Interviewer: The target is a DUF4258 domain-containing protein from unclassified Chloroflexota, possibly just one domain of it: MSDQHIIFRVHAIQRMFERGISEKNVKKVLQTGEMIEDYSDEMPFPGGLMLGRHGSRPLHVVASETANPDELVIITVYEPAPSHWKSNFKSRKP

The starting design is an 87-residue minibinder: QSLREAVEEILYPYFKDNPKLFEYAVDLFEDMGQILLSYGNSIEGIAEAVKEVAEENAEKLANMTEDDLDEQAPYFFYRMMRLLRAQ

Predicted complex (target, then binder):
């Protein structure tokens, strides 16, 4: 994990900027966060939806390795809405 | 044809009335598609997977926000993976 090249495409960076989420915030989630949806049966490499926090802010990071295991692509990053997620931000509301 | 151009052609009908959301959706699906390219899938195969995902979600796509698309991205991505494996 710590040796991977984290790839932020320009448009992902723009969304992070609009939402006040830094690359450092995302890297922290990747290092210390919890995988809350794991689709590794669909993908041969670690990837899925990760939950972490920056201060009191919950952050969800959607990431996947490429076929190059040194690369991890950030697909998107968002602060989960309480209207869509249970209070632990690990389970979706119906 | 580039991956982006293929994704644009497929998604345009679903987002034609909302250009900002269209651009966002194209960016998101292209990013996912680039990962799938790295696994050795063809642009044509990925485009077919995007098309199937869009058709499966046609009514929802018209009513999604950018935030909705973000929350659905892992679902879309893994659905495309399953579709590509079935090809």
């Amino acid at each position: 994990m710590s040796d991977q090249h984290i790839i932020f495409r320009v448009h992902a960076i723009q969304r992070m900027f609009e939402r006040g989420i830094s690359e450092k915030n995302v890297k922290k989630v990747l290092q210390t966060g919890e995988m809350i949806e794991d689709y590794s049966d669909e993908m041969p490499f670690p990837g899925g939806l990760m939950l972490g926090r920056h201060g009191s802010r919950p952050l969800h990071v959607v990431a996947s390795e490429t076929a190059n295991p040194d690369e991890l692509v950030i697909i998107t990053v968002y602060e989960p809405a309480p209207s869509h997620w249970k209070s632990n931000f690990k389970s979706r509301k119906p | 044809q580039s991956l982006r151009e293929a994704v644009e052609e497929i998604l345009y009908p679903y987002f034609k009335d909302n250009p900002k959301l269209f651009e966002y959706a194209v960016d998101l699906f292209e990013d996912m598609g680039q990962i799938l390219l790295s696994y050795g899938n063809s642009i044509e195969g990925i485009a077919e997977a995007v098309k199937e995902v869009a058709e499966e979600n046609a009514e929802k796509l018209a009513n999604m926000t950018e935030d909705d698309l973000d929350e659905q991205a892992p679902y879309f991505f893994y659905r495309m993976m399953r579709l590509l494996r079935a090809q």

Where do they meet?

Designer: The binder's second and fourth helices lie against the target's strand residues Val62, Ser64, Val73 and Ile75. Around these are the target's helical His11, Arg15 and Arg19, and a loop running through Tyr39, Glu42 and Met43. Every structure and outcome here is a computed prediction, untested by experiment.

Interviewer: Is binding preserved, improved or reduced following Pro74→Asp in the binder?

Designer: Preserved, in the prediction. Proline, in the fourth helix, rests against the target's Tyr39 and Val62. Aspartate keeps both contacts and hydrogen-bonds to that tyrosine, but burying a charge may cancel the benefit. The starting design remains our reference.

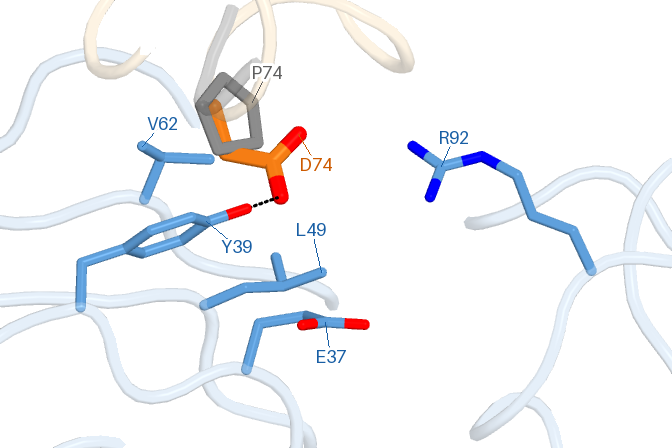
Pro74→Asp near the target's Tyr39 and Val62, with the old side chain gray, the new one orange and target residues blue. Here and below, any dashes link polar atoms that lie close in one sampled model; only those that persist from model to model count as bonds in the text.

Interviewer: What's the verdict on Glu71→Arg?

Designer: Very unfavorable: much weaker predicted binding. This fourth-helix glutamate lies against the target's Tyr78 and His84 and hydrogen-bonds to the histidine. With arginine, no reliable bound arrangement emerges, so I can only suspect that the longer, positive side chain suits the spot poorly.

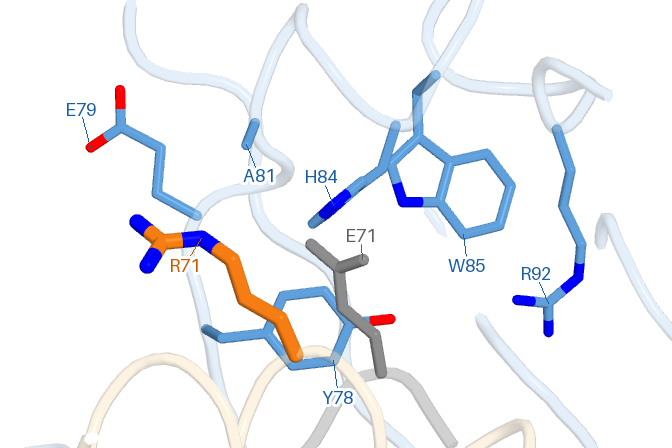
Glu71→Arg with the target's Tyr78, His84 and Arg92.

Interviewer: Could Met32→Tyr give a tighter hold?

Designer: No, the modelled hold is looser. Both side chains reach from the second helix to the target's Ile75, but with tyrosine the binder's Ile35 loses the target's Val73. A rigid ring may fit this patch less easily than flexible methionine.

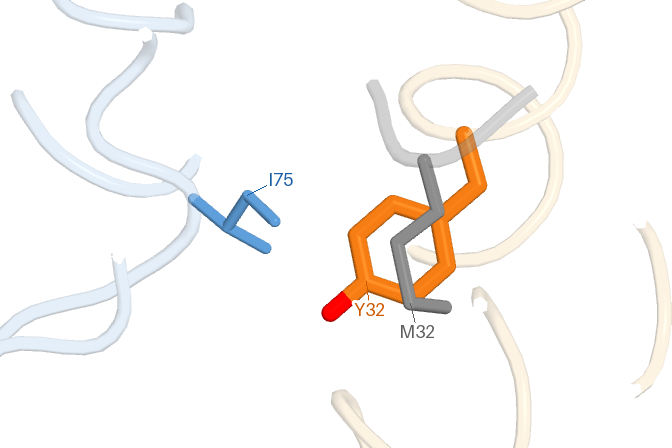
Met32→Tyr beside the target's Ile75.

Interviewer: Is Arg4→Ser affinity-enhancing, affinity-reducing or neutral?

Designer: Affinity-reducing, by prediction. Neither residue at this first-helix position keeps a steady contact with the target. However, the binder's Glu66, Asp67 and Asp70 lose their salt bridges to the target's Arg15, suggesting an indirect effect on how the helices sit.

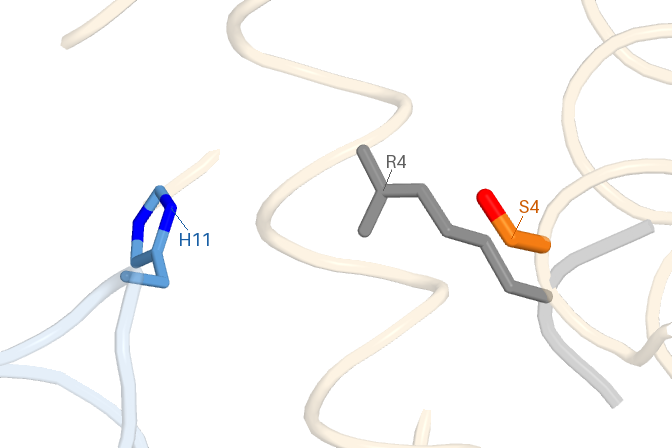
Arg4→Ser with the target's His11.

Interviewer: Is Asp27→Leu worth pursuing?

Designer: No, it is expected to bind worse. The second-helix aspartate touches the target's His11 and hydrogen-bonds to it. Leucine cannot make that bond and leans on the target's Val10 instead, apparently a poor trade.

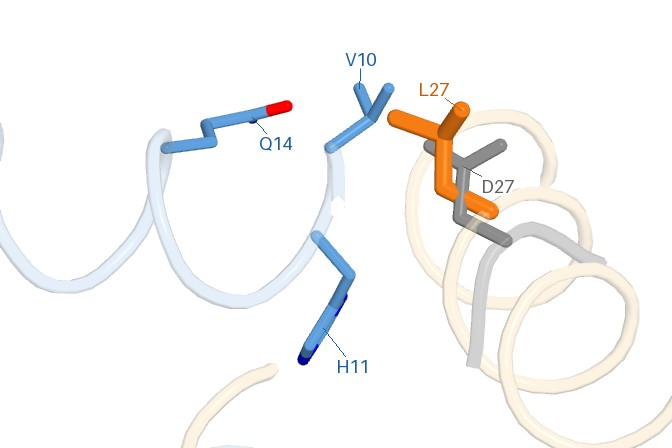
Asp27→Leu near the target's Val10 and His11.

Interviewer: What happens to binding with Arg82→Asn?

Designer: It is predicted to fall. Arginine reaches from the fourth helix to form a salt bridge with the target's Glu42. Short, neutral asparagine only grazes that glutamate, so this acidic loop probably favors reach and positive charge.

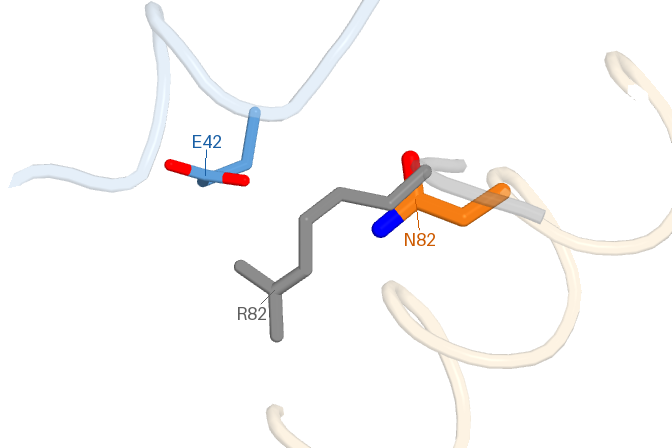
Arg82→Asn opposite the target's Glu42.

Interviewer: And the verdict on Met81→Arg?

Designer: Favorable: stronger computed binding. Methionine, in the fourth helix, contacts the target's Met43 and Pro44. Arginine keeps Met43 and trades the proline for the target's Tyr39 and Phe45. It forms no salt bridge, so the gain may come from how its long side chain lies along the loop. This candidate becomes the reference.

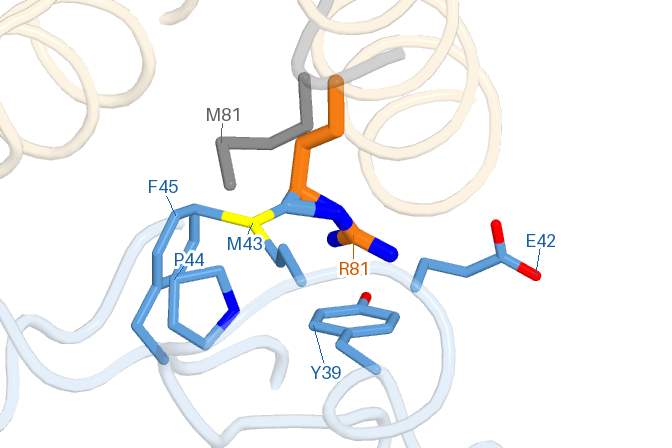
Met81→Arg among the target's Tyr39, Met43, Pro44 and Phe45.

Interviewer: Could Asp31→Ser tighten the hold?

Designer: Yes, the predicted hold is tighter. The second-helix aspartate forms a salt bridge with the target's Arg9, whereas serine merely touches it. The contacts don't explain the gain, though a charge may be costly to bury so near the hydrophobic strands. Ser31 joins Arg81 in the reference.

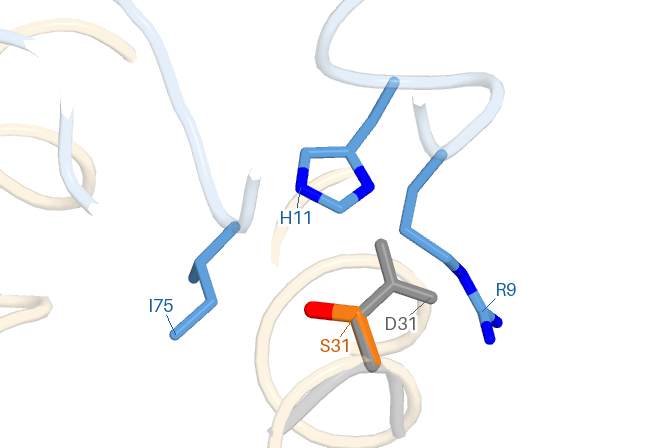
Asp31→Ser near the target's Arg9, His11 and Ile75.

Interviewer: How would you classify Ser31→Leu?

Designer: Neutral for predicted affinity. Leucine keeps the contact with the target's Arg9 and also reaches its Val73 and Ile75, without a net benefit. Shedding aspartate's charge may matter more here than size. Serine stays.

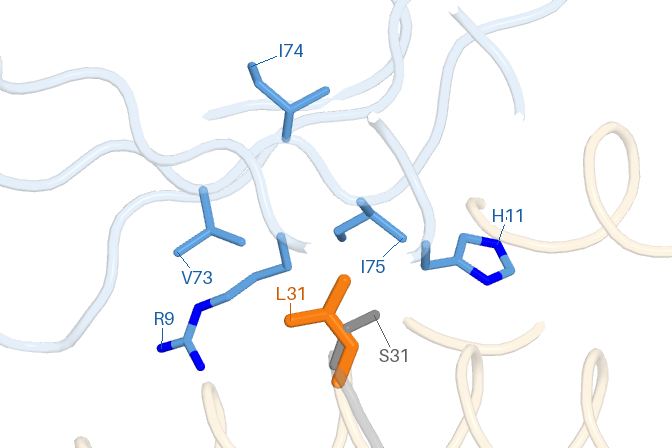
Ser31→Leu with the target's Arg9, Val73 and Ile75.

Interviewer: Is Pro74→Ala worth pursuing?

Designer: Yes, it is modelled to bind better. Alanine touches the target's Tyr39 and Val62, just as proline does, and the binder's Tyr78 regains contact with that target tyrosine. Alanine probably suits the helix better than proline while avoiding the charge that aspartate brings. The reference now includes Ala74.

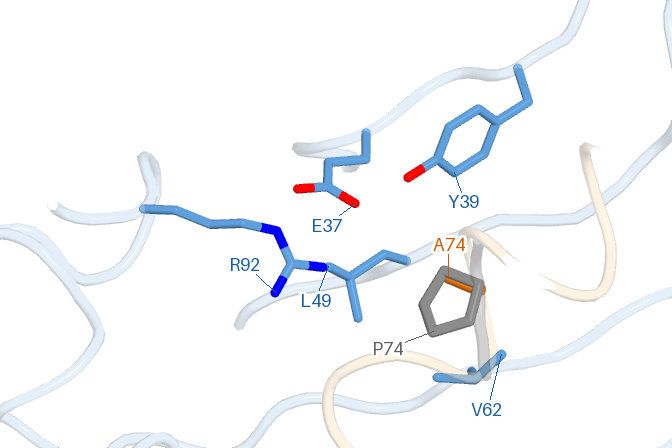
Pro74→Ala against the target's Tyr39 and Val62.

Interviewer: Does Gln72→Asn preserve, improve or reduce binding?

Designer: It reduces predicted binding. Glutamine, in the fourth helix, only brushes the target's Arg92, and asparagine has no lasting contact. Elsewhere, the binder's Tyr24 loses a hydrogen bond to the target's Thr76. Asparagine's lower helix propensity may matter more than the faint contact it gives up.

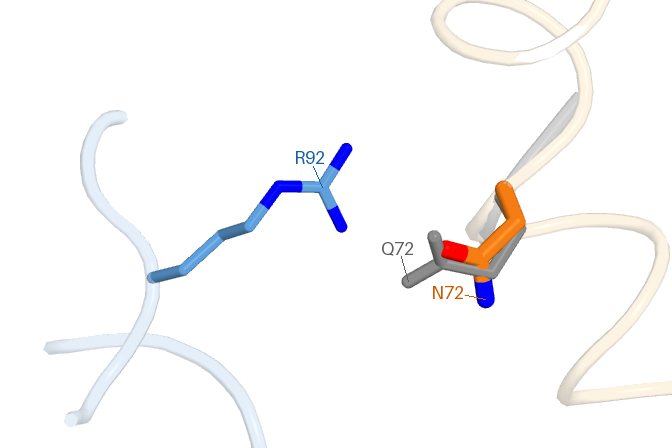
Gln72→Asn near the target's Arg92.

Interviewer: What's the verdict on Tyr78→Arg in the binder?

Designer: Indifferent: no real change in computed binding. This fourth-helix tyrosine rests on the target's Tyr39. Arginine does too, and adds salt bridges to the target's Asp41 and Glu42. Exposed charge pairs compete with water, which may be why they bring no gain. Tyrosine stays.

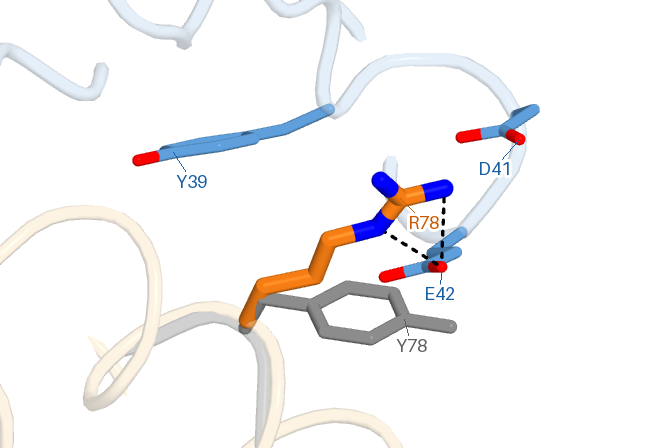
Tyr78→Arg with the target's Tyr39, Asp41 and Glu42.

Interviewer: Could Ala73→Glu give a tighter hold?

Designer: No, a far looser one is predicted. Alanine, in the fourth helix, just skims the target's Ile75 and Thr76. The glutamate candidate yields no trustworthy complex to inspect, but a larger, charged side chain plausibly has no room so close to the strand.

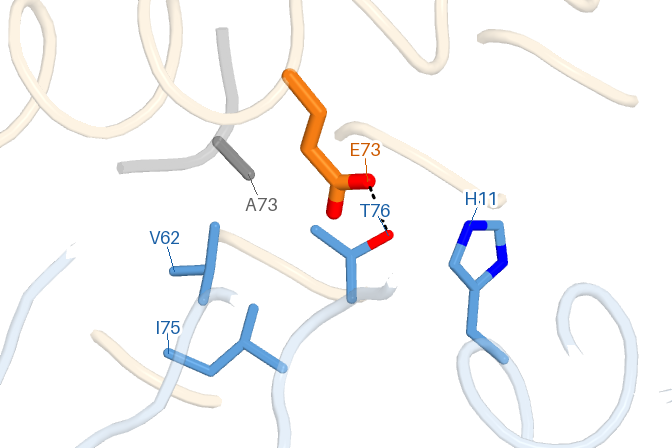
Ala73→Glu near the target's Val62, Ile75 and Thr76.

Interviewer: How do you classify the reversion Arg81→Met?

Designer: Neutral, as modelled. Arginine now contacts the target's Met43 and Phe45, while methionine contacts its Met43 and Tyr39. Arginine's earlier advantage therefore seems to depend on context: with Ser31 and Ala74 present, either long side chain serves. The reference keeps arginine.

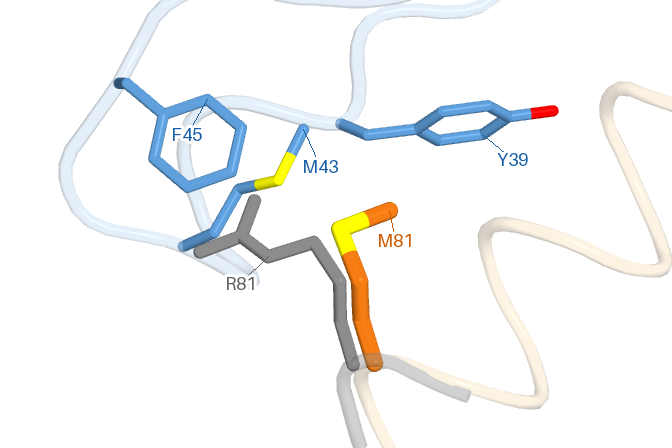
Arg81→Met among the target's Tyr39, Met43 and Phe45.

Interviewer: Is Glu71→Arg worth pursuing on the current reference?

Designer: No, it is predicted to bind worse, though the drop is less severe than before. Arginine retains the contacts with the target's Tyr78 and His84 and the backbone hydrogen bond to its Arg92, but loses glutamate's bond to the backbone of the target's Ala81. That loss, and a positive charge near Arg92, could explain the preference for glutamate.

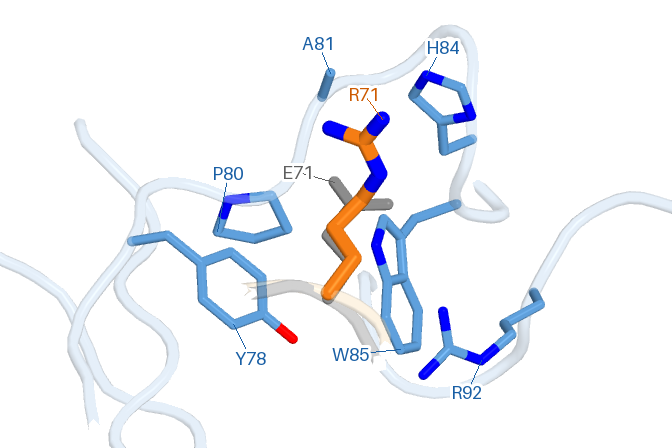
Glu71→Arg with the target's Tyr78, Ala81, His84 and Arg92.

Interviewer: Is binding preserved, improved or reduced following Arg85→Gln?

Designer: Preserved, by prediction. Arginine, late in the fourth helix, rests on the target's Met43, which glutamine hardly reaches. Its original salt bridge to the target's Glu42 is already absent in the reference, so there seems little to lose. Arginine stays.

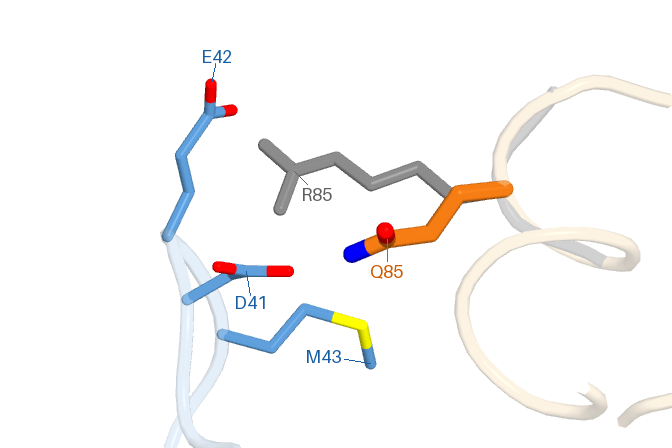
Arg85→Gln near the target's Asp41, Glu42 and Met43.

Interviewer: Which design comes out best overall?

Designer: The one carrying Asp31→Ser + Pro74→Ala + Met81→Arg. It is predicted to bind far better than the start, with a confidently modelled interface: QSLREAVEEILYPYFKDNPKLFEYAVDLFESMGQILLSYGNSIEGIAEAVKEVAEENAEKLANMTEDDLDEQAAYFFYRMRRLLRAQ

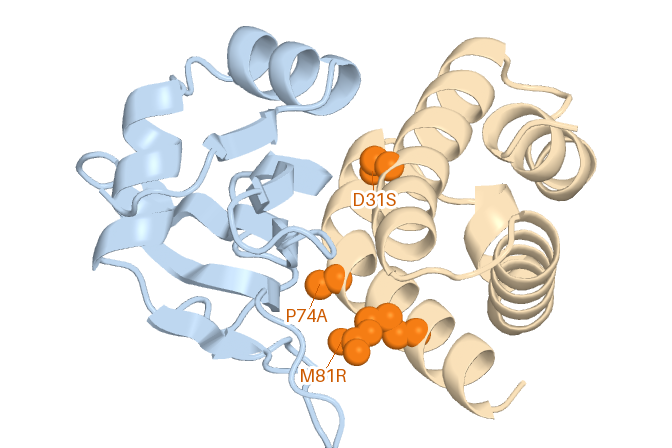
The whole final complex, with the target pale blue, the binder pale orange and the side chains that differ from the start as orange spheres.

Interviewer: So what does this target want from a binder?

Designer: The predictions favor a hydrophobic center with matched polar edges. The binder's Leu28, Met32, Ile35 and Phe77 cover the target's strands around Ile75, and its Tyr39 lies along the target's Glu65 to Ala67. Its Glu66, Asp67 and Asp70 pair with the target's Arg15, the aspartates also with Arg19. Of these, only Met32 is directly probed by a replacement.

Around that center, the binder does best with alanine at 73 and 74, an uncharged residue at 31, aspartate at 27 facing the target's His11, and glutamate at 71 facing its His84. Toward the target's acidic loop, the predictions favor arginine at 82 and a long side chain at 81, while 78 and 85 tolerate the alternatives tried.

They argue against glutamate at 73, arginine at 71, tyrosine at 32, leucine at 27 and asparagine at 82, and against shortening Arg4 or Gln72 despite how little these touch the target. An added salt bridge or hydrophobic contact does not by itself mean stronger predicted binding.